The target is a UPF0033 domain-containing protein from a Euryarchaeota archaeon.

Target sequence: MAAPHSQVLDVLGTYCPVPVIETRRVIRGLSEPLELKLLTDDPETLHDIPALLERTGGKVLSVEDHEPGGWCLTLRLEPQKSA

Starting minibinder: SDPIRIYAMAFLTKSGETIYVYIPMREKNRDARFFIFNLNTGEFIRVKSPEEYRRRMREIRKNVVDREIEQ

All structures, and the effect of every swap, are computed predictions rather than measurements.

Step 1. Scored P50A/M57I/I60N. Predicted verdict: loss. All three swaps sit in the binder's helix, where P50 rests against target Y15, M57 grazes target C16, and I60 has no lasting contact. The variant cannot be placed on the target with confidence. Less cover for target Y15 or a polar asparagine disturbing the helix's packing could be responsible, but the swaps are not tested separately.

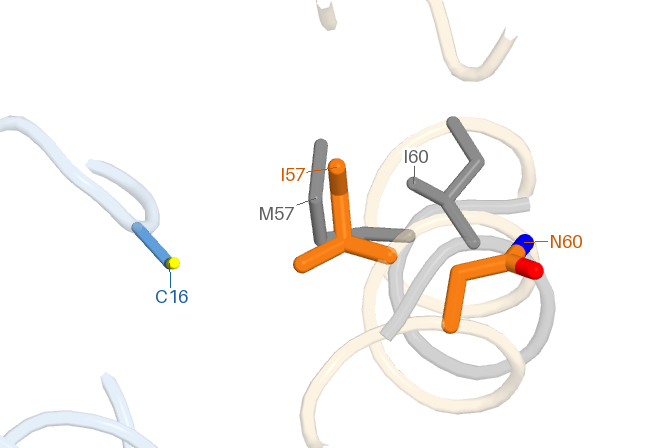
M57I and I60N near target C16, overlaid on the parent pose, with old side chains gray, new ones orange and target residues blue. Dashes in these pictures mark polar contacts in a single prediction; the discussion ignores those that don't recur across predictions.

Step 2. Should the binder carry R54H, its predicted affinity will fall. In the parent sequence, helix residue R54 lies against target Y15 and forms a salt bridge with target D42. With histidine, no reliable pose emerges. Histidine is shorter and mostly neutral, so it probably lacks both the reach and the charge to pair with this acidic loop.

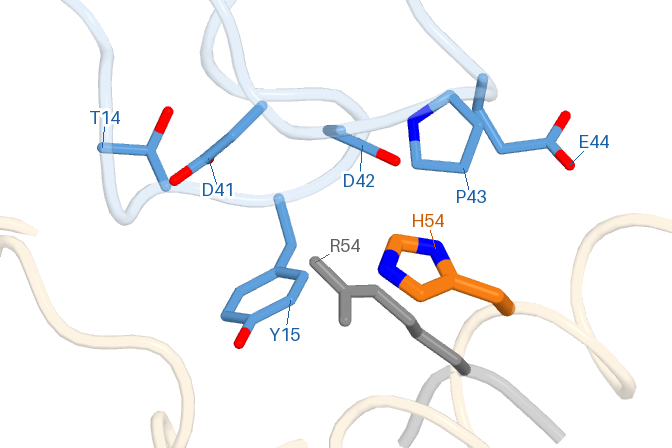
R54H with target T14, Y15, D41, D42, P43 and E44.

Step 3. R30L/E70R in the binder is expected to lower affinity. Binder loop residue R30 pairs with target D10, hydrogen-bonds to the backbone of target D10 and L12, and leans on target V11 and T14. Binder E70 only brushes target I21 and R24. The variant's placement is uncertain. Leucine cannot make arginine's side-chain hydrogen bonds, making R30L the likelier cause, though the charge reversal at 70 may contribute.

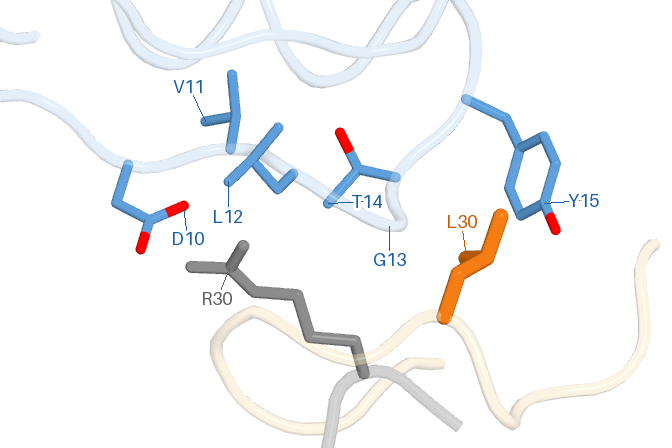
R30L overlaid on the parent pose, with target D10 through Y15.

Step 4. Variant T13L on the binder; predicted affinity rises far above that of the parent sequence. Position 13 is on the first strand, and neither threonine nor leucine holds a target contact there. Elsewhere, binder Y7 and V21 settle against target P17, binder R54 gains a hydrogen bond to the backbone of target D41, and binder R61 gives up its salt bridge with target D48. The more hydrophobic leucine may improve the binder's own packing and so adjust how it sits. T13L is carried forward.

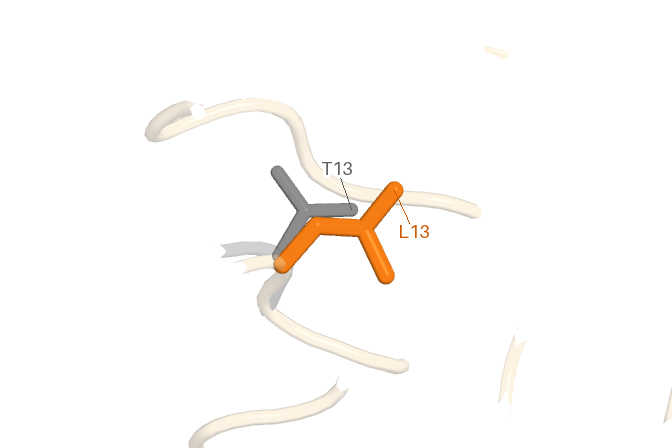
T13L, with the old binder overlaid on the new pose and no target residue close enough to draw.

Step 5. K48E/R56Y leaves the design a much weaker predicted binder. Binder loop position 48 and helix position 56 have no steady target contact before or after. Binder M9 picks up target I21, but binder Y7 and V21 let go of target P17, and binder M25 loses target V18. The effect appears indirect, through poorer seating on this hydrophobic patch, and cannot be assigned to either swap.

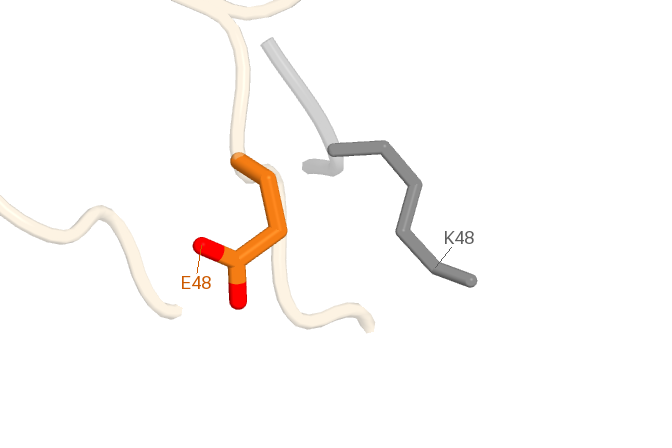
K48E, with no target residue close enough to draw.

Step 6. With A8G/V64A, the binder likely ranks far below the parent sequence. A8, on the binder's first strand, only skims target P17 and I21, and loop residue V64 has no stable contact. The variant yields no dependable pose. Such faint contacts explain little, although trimming both side chains might loosen the binder's fold in this sequence.

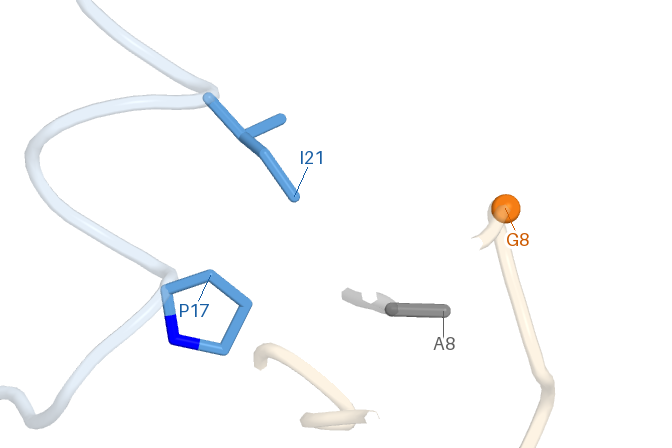
A8G overlaid on the parent pose, with target P17 and I21.

Step 7. Scored M9F/P50K. Predicted verdict: large loss. Binder M9 reaches from the first strand to target P17 and D48, while binder P50 meets target Y15. No convincing complex is predicted afterward. A rigid ring may fit poorly where flexible methionine lies, and lysine puts a long, charged chain in place of compact proline. Either could account for the result.

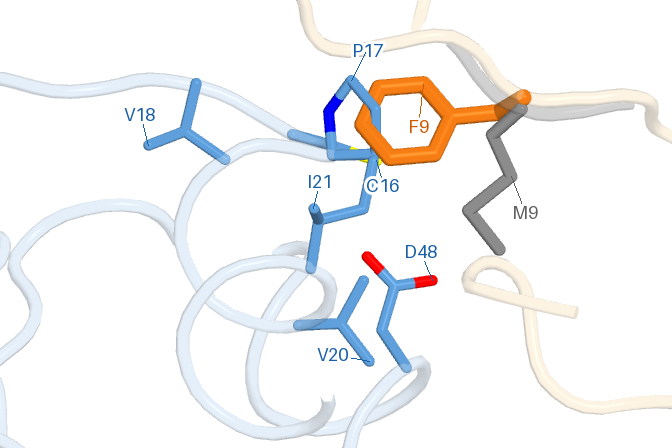
M9F overlaid on the parent pose, with target C16, P17, V18, V20, I21 and D48.

Step 8. Should the binder carry A8G alone, its predicted affinity will fall sharply. The alanine's light contact with target P17 and I21 again gives way to an unresolved pose, so V64A is not needed for a loss like that in step 6. Glycine makes a strand more flexible, a cost that may depend on the surrounding residues.

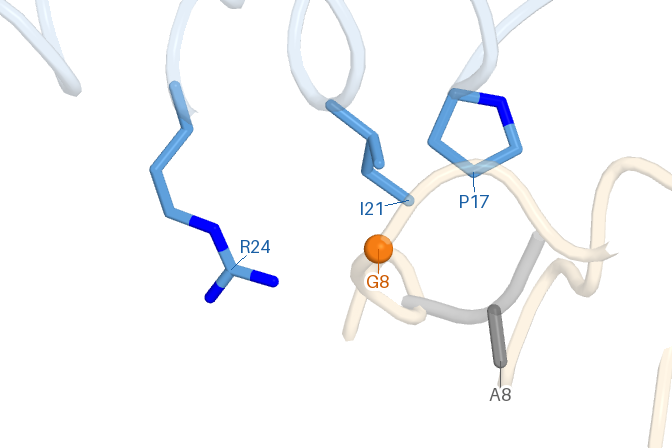
A8G overlaid on the parent pose, with target P17, I21 and R24.

Step 9. K28E in the binder is expected to lower affinity greatly. Neither residue at this loop position engages the target. Binder R61 regains its salt bridge with target D48, but, as in step 5, binder Y7 and V21 lose target P17 and binder M25 loses target V18. Both steps make the binder more negative, which may suit the largely acidic site poorly, though no direct repulsion is seen.

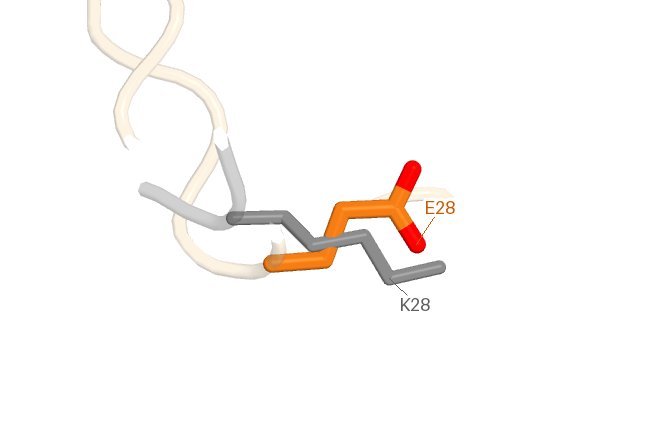
K28E, with no target residue near enough to show.

Step 10. Variant R5Y/Y7L/M9Y on the binder; computed affinity drops far below that of the parent sequence. These swaps rewrite the contact face of the first strand. Binder R5 pairs with target E22 and lies along target R25, despite their like charges. Binder Y7 covers target P17, V18, I21 and E22, hydrogen-bonding to the last, and binder M9 meets target P17 and D48. The variant has no trustworthy pose, plausibly because target E22 loses both polar partners while position 9 grows bulkier.

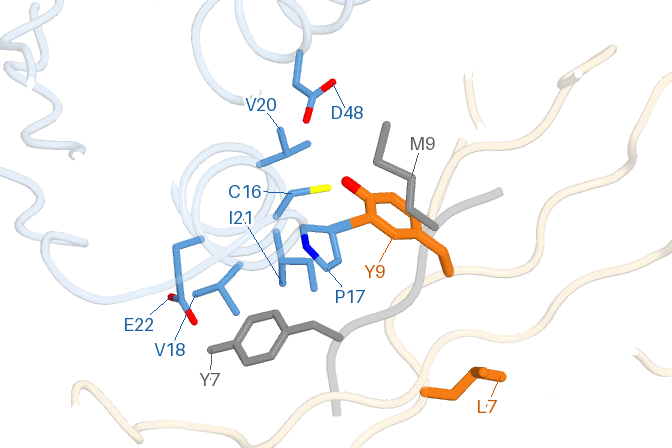
M9Y and Y7L with target C16, P17, V18, V20, I21, E22 and D48.

Step 11. M9N/R30D/F34Q leaves the design a far weaker binder in the prediction. Beforehand, binder M9 touches target P17 and D48, binder F34 touches target Y15, and binder R30 hydrogen-bonds to the backbone of target D10 and L12. Afterward the pose is too uncertain to read. Polar amides probably replace the two hydrophobic side chains poorly, and aspartate at 30 could repel target D10.

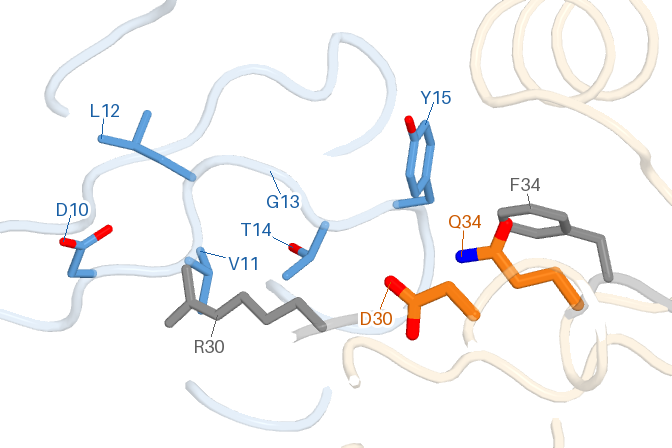
R30D and F34Q overlaid on the parent pose, with target D10 through Y15.

Step 12. With R67A, the binder likely ranks below the parent sequence. From the binder's last strand, R67 stretches over target H47, D48 and A51, forms a salt bridge with that aspartate, and hydrogen-bonds through its backbone to target R55. Alanine keeps none of this. Binder R61 takes over target D48, but binder V21, R54 and D66 lose their respective links to target P17, D42 and R55. The long, positive side chain seems to steady the interface beyond its own site.

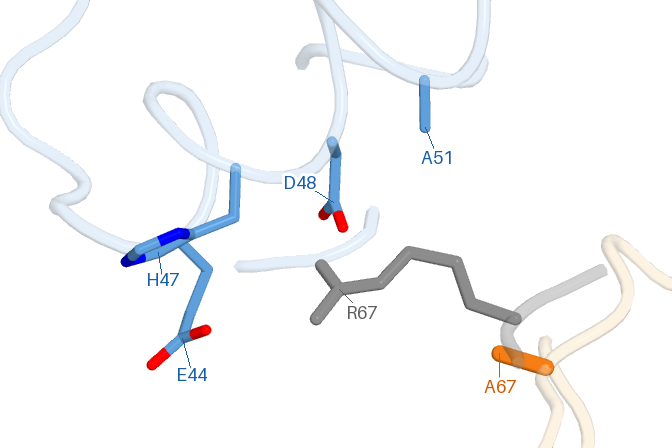
R67A with target E44, H47, D48 and A51.

Step 13. Scored A8G/Y20E/I23V. Predicted verdict: gain. On the binder's second strand, I23 only grazes target C16 and P17, whereas V23 sits against the proline. Binder G8 skims target P17 and I21 as alanine did, and binder position 20 stays out of contact. Binder V21 loses target P17, and binder R67 its hydrogen bond to target R55. Since A8G alone is a large loss, Y20E, I23V or both apparently compensate, perhaps because the smaller valine lets the sheet settle differently. All three swaps join the parent sequence.

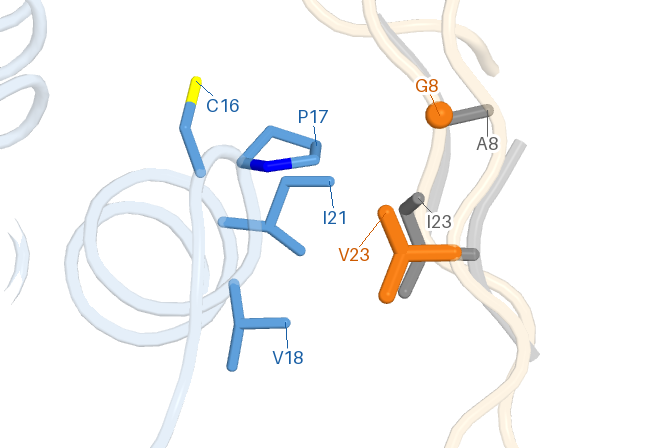
I23V and A8G with target C16, P17, V18 and I21.

Step 14. Should the binder carry Y7A/R30H/R54H, its modelled affinity will fall steeply. Binder Y7 spans target P17, V18, I21 and E22, and binder R30 holds the target loop around D10. Binder R54 now forms salt bridges with target D41 and D42 while lying against target Y15 and P43. No reliable pose remains, probably because three well-connected side chains are shortened at once; their separate shares are unknown.

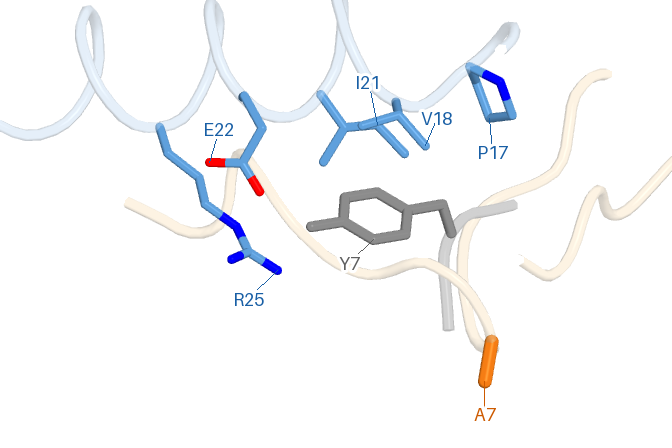
Y7A overlaid on the parent pose, with target P17, V18, I21, E22 and R25.

Step 15. D66H in the binder is expected to lower affinity substantially. D66, on the binder's last strand, forms a salt bridge with target R55. Histidine makes no steady contact, and binder V23 also slips off target P17. This single swap suggests that a negative charge facing target R55 helps hold the binder in place.

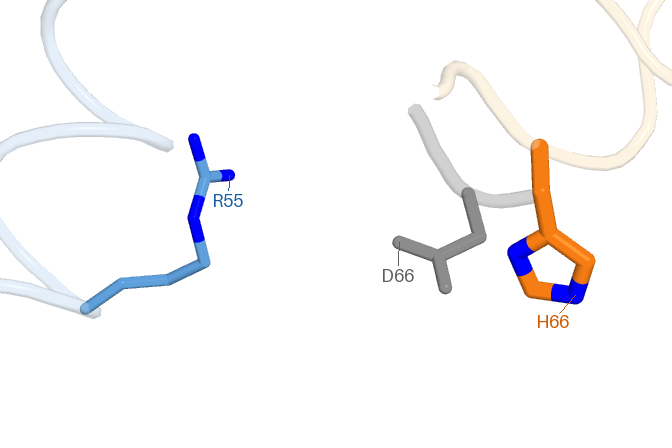
D66H with target R55.

Step 16. Variant A32S/E70I on the binder; predicted affinity increases relative to the parent sequence. Both positions lie in binder loops. S32 lightly touches target Y15, where alanine had no steady contact, and I70 drops the glutamate's faint contact with target R24. Binder R67 recovers its backbone hydrogen bond to target R55. That bond may help, but these small shifts neither fully explain the gain nor single out one swap. Both are carried forward.

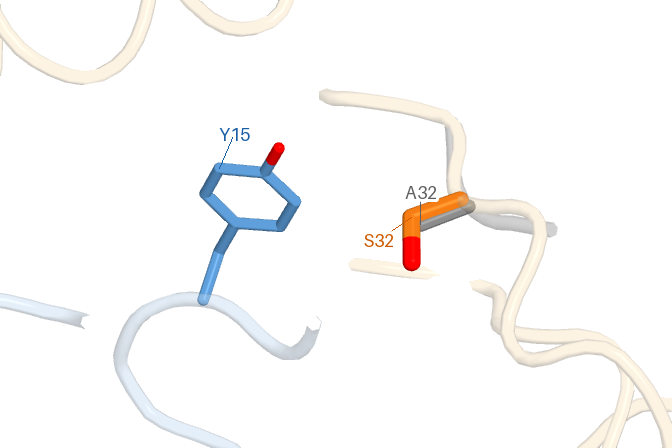
A32S with target Y15.

Step 17. F11L leaves the design a much weaker predicted binder. F11, on the binder's first strand, only brushes target C16 and D48, and leucine holds neither. Binder R67 adds packing against target D48, but binder V23 loses target P17. The direct contacts seem too slight for so large an effect, so the ring may instead support the shape of the binding face.

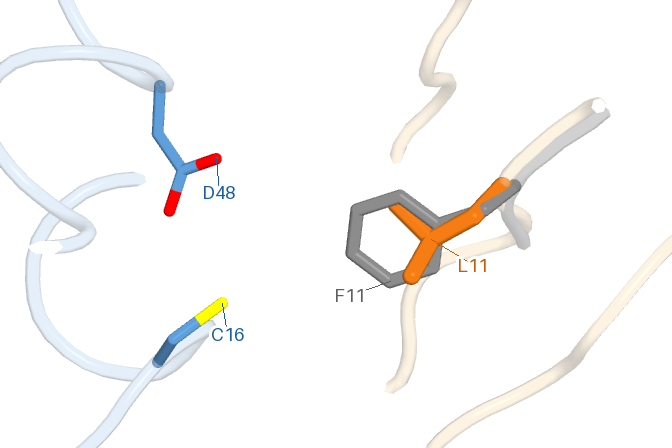
F11L with target C16 and D48.

Step 18. With R54E/R67Y, the binder likely ranks far below the parent sequence. Binder R54 pairs with target D41 and D42, and binder R67 with target D48. The variant cannot be confidently placed. Glutamate would face two like charges and tyrosine cannot form a salt bridge, which fits the earlier predicted losses on replacing each arginine alone.

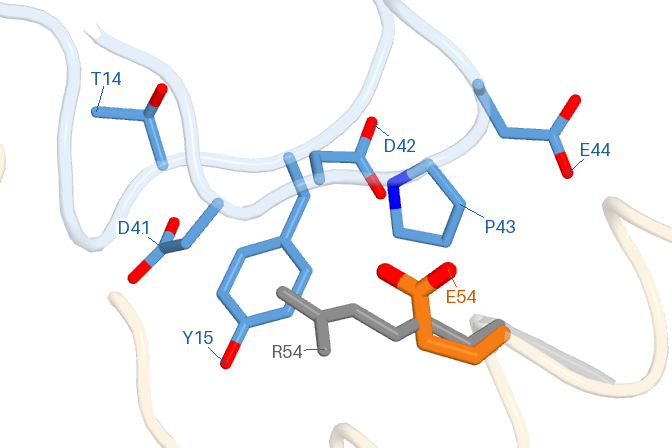
R54E overlaid on the parent pose, with target T14, Y15 and D41 through E44.

Step 19. Scored Y53A/R67V. Predicted verdict: large loss. Binder helix residue Y53 lies against target Y15 and hydrogen-bonds to the backbone of target C16, while binder R67 engages target D48, A51 and R55. The resulting pose is unresolved. Alanine lacks the ring and hydroxyl, and valine the reach and charge, so both may contribute.

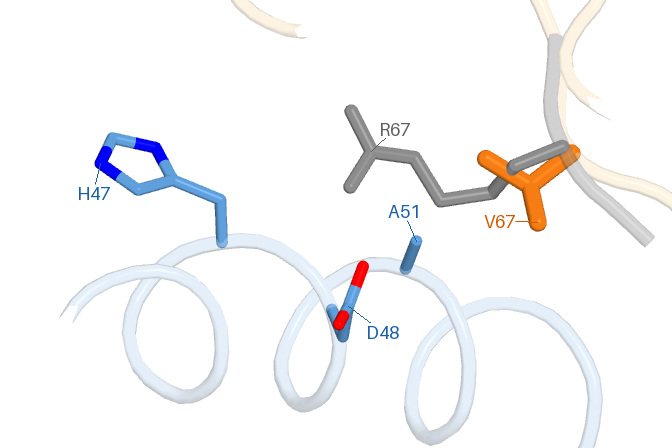
R67V overlaid on the parent pose, with target H47, D48 and A51.

The best design is the one from step 16, which carries A8G/T13L/Y20E/I23V/A32S/E70I and is predicted to bind far better than the start.

Final sequence: SDPIRIYGMAFLLKSGETIEVYVPMREKNRDSRFFIFNLNTGEFIRVKSPEEYRRRMREIRKNVVDREIIQ

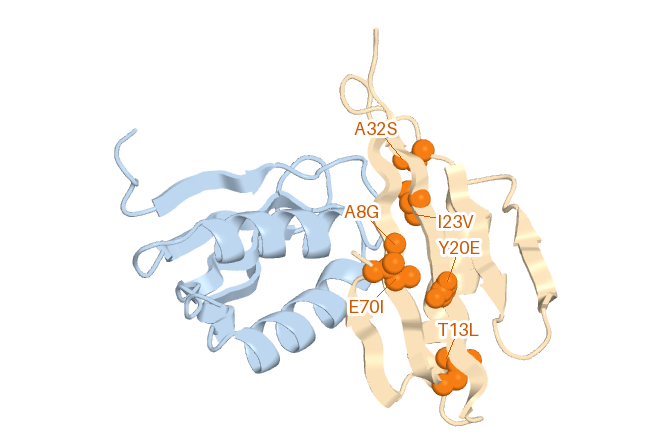
The final complex, with the target pale blue, the binder pale orange and side chains that differ from the start as orange spheres.

The predictions favor a binder that surrounds target Y15, P17, V18 and I21 with aromatic and hydrophobic side chains. Binder F34, P50 and Y53 gather around target Y15, binder Y7, M9 and V23 cover target P17, and binder M25 and I69 extend the patch over target V18 and I21. Reduced contact with target P17 accompanies several predicted losses.

Around this patch, they favor complementary charges: binder R54 for target D41 and D42, binder R67 for target D48, and binder D66 for target R55, each supported by a single swap. Binder R30 at target D10 and binder R5 at target E22 are tested only in combinations, and binder R61 at target E44 rests on the final model alone.

They disfavor shortening or reversing these charged side chains, and combinations that put aromatic or polar residues at binder position 9. Positions with little or no target contact matter too: the predictions prefer leucine at binder position 13, phenylalanine at 11 and lysine at 28. Glycine at 8 appears in a gain only alongside Y20E/I23V, so a swap is best judged in the sequence that will carry it.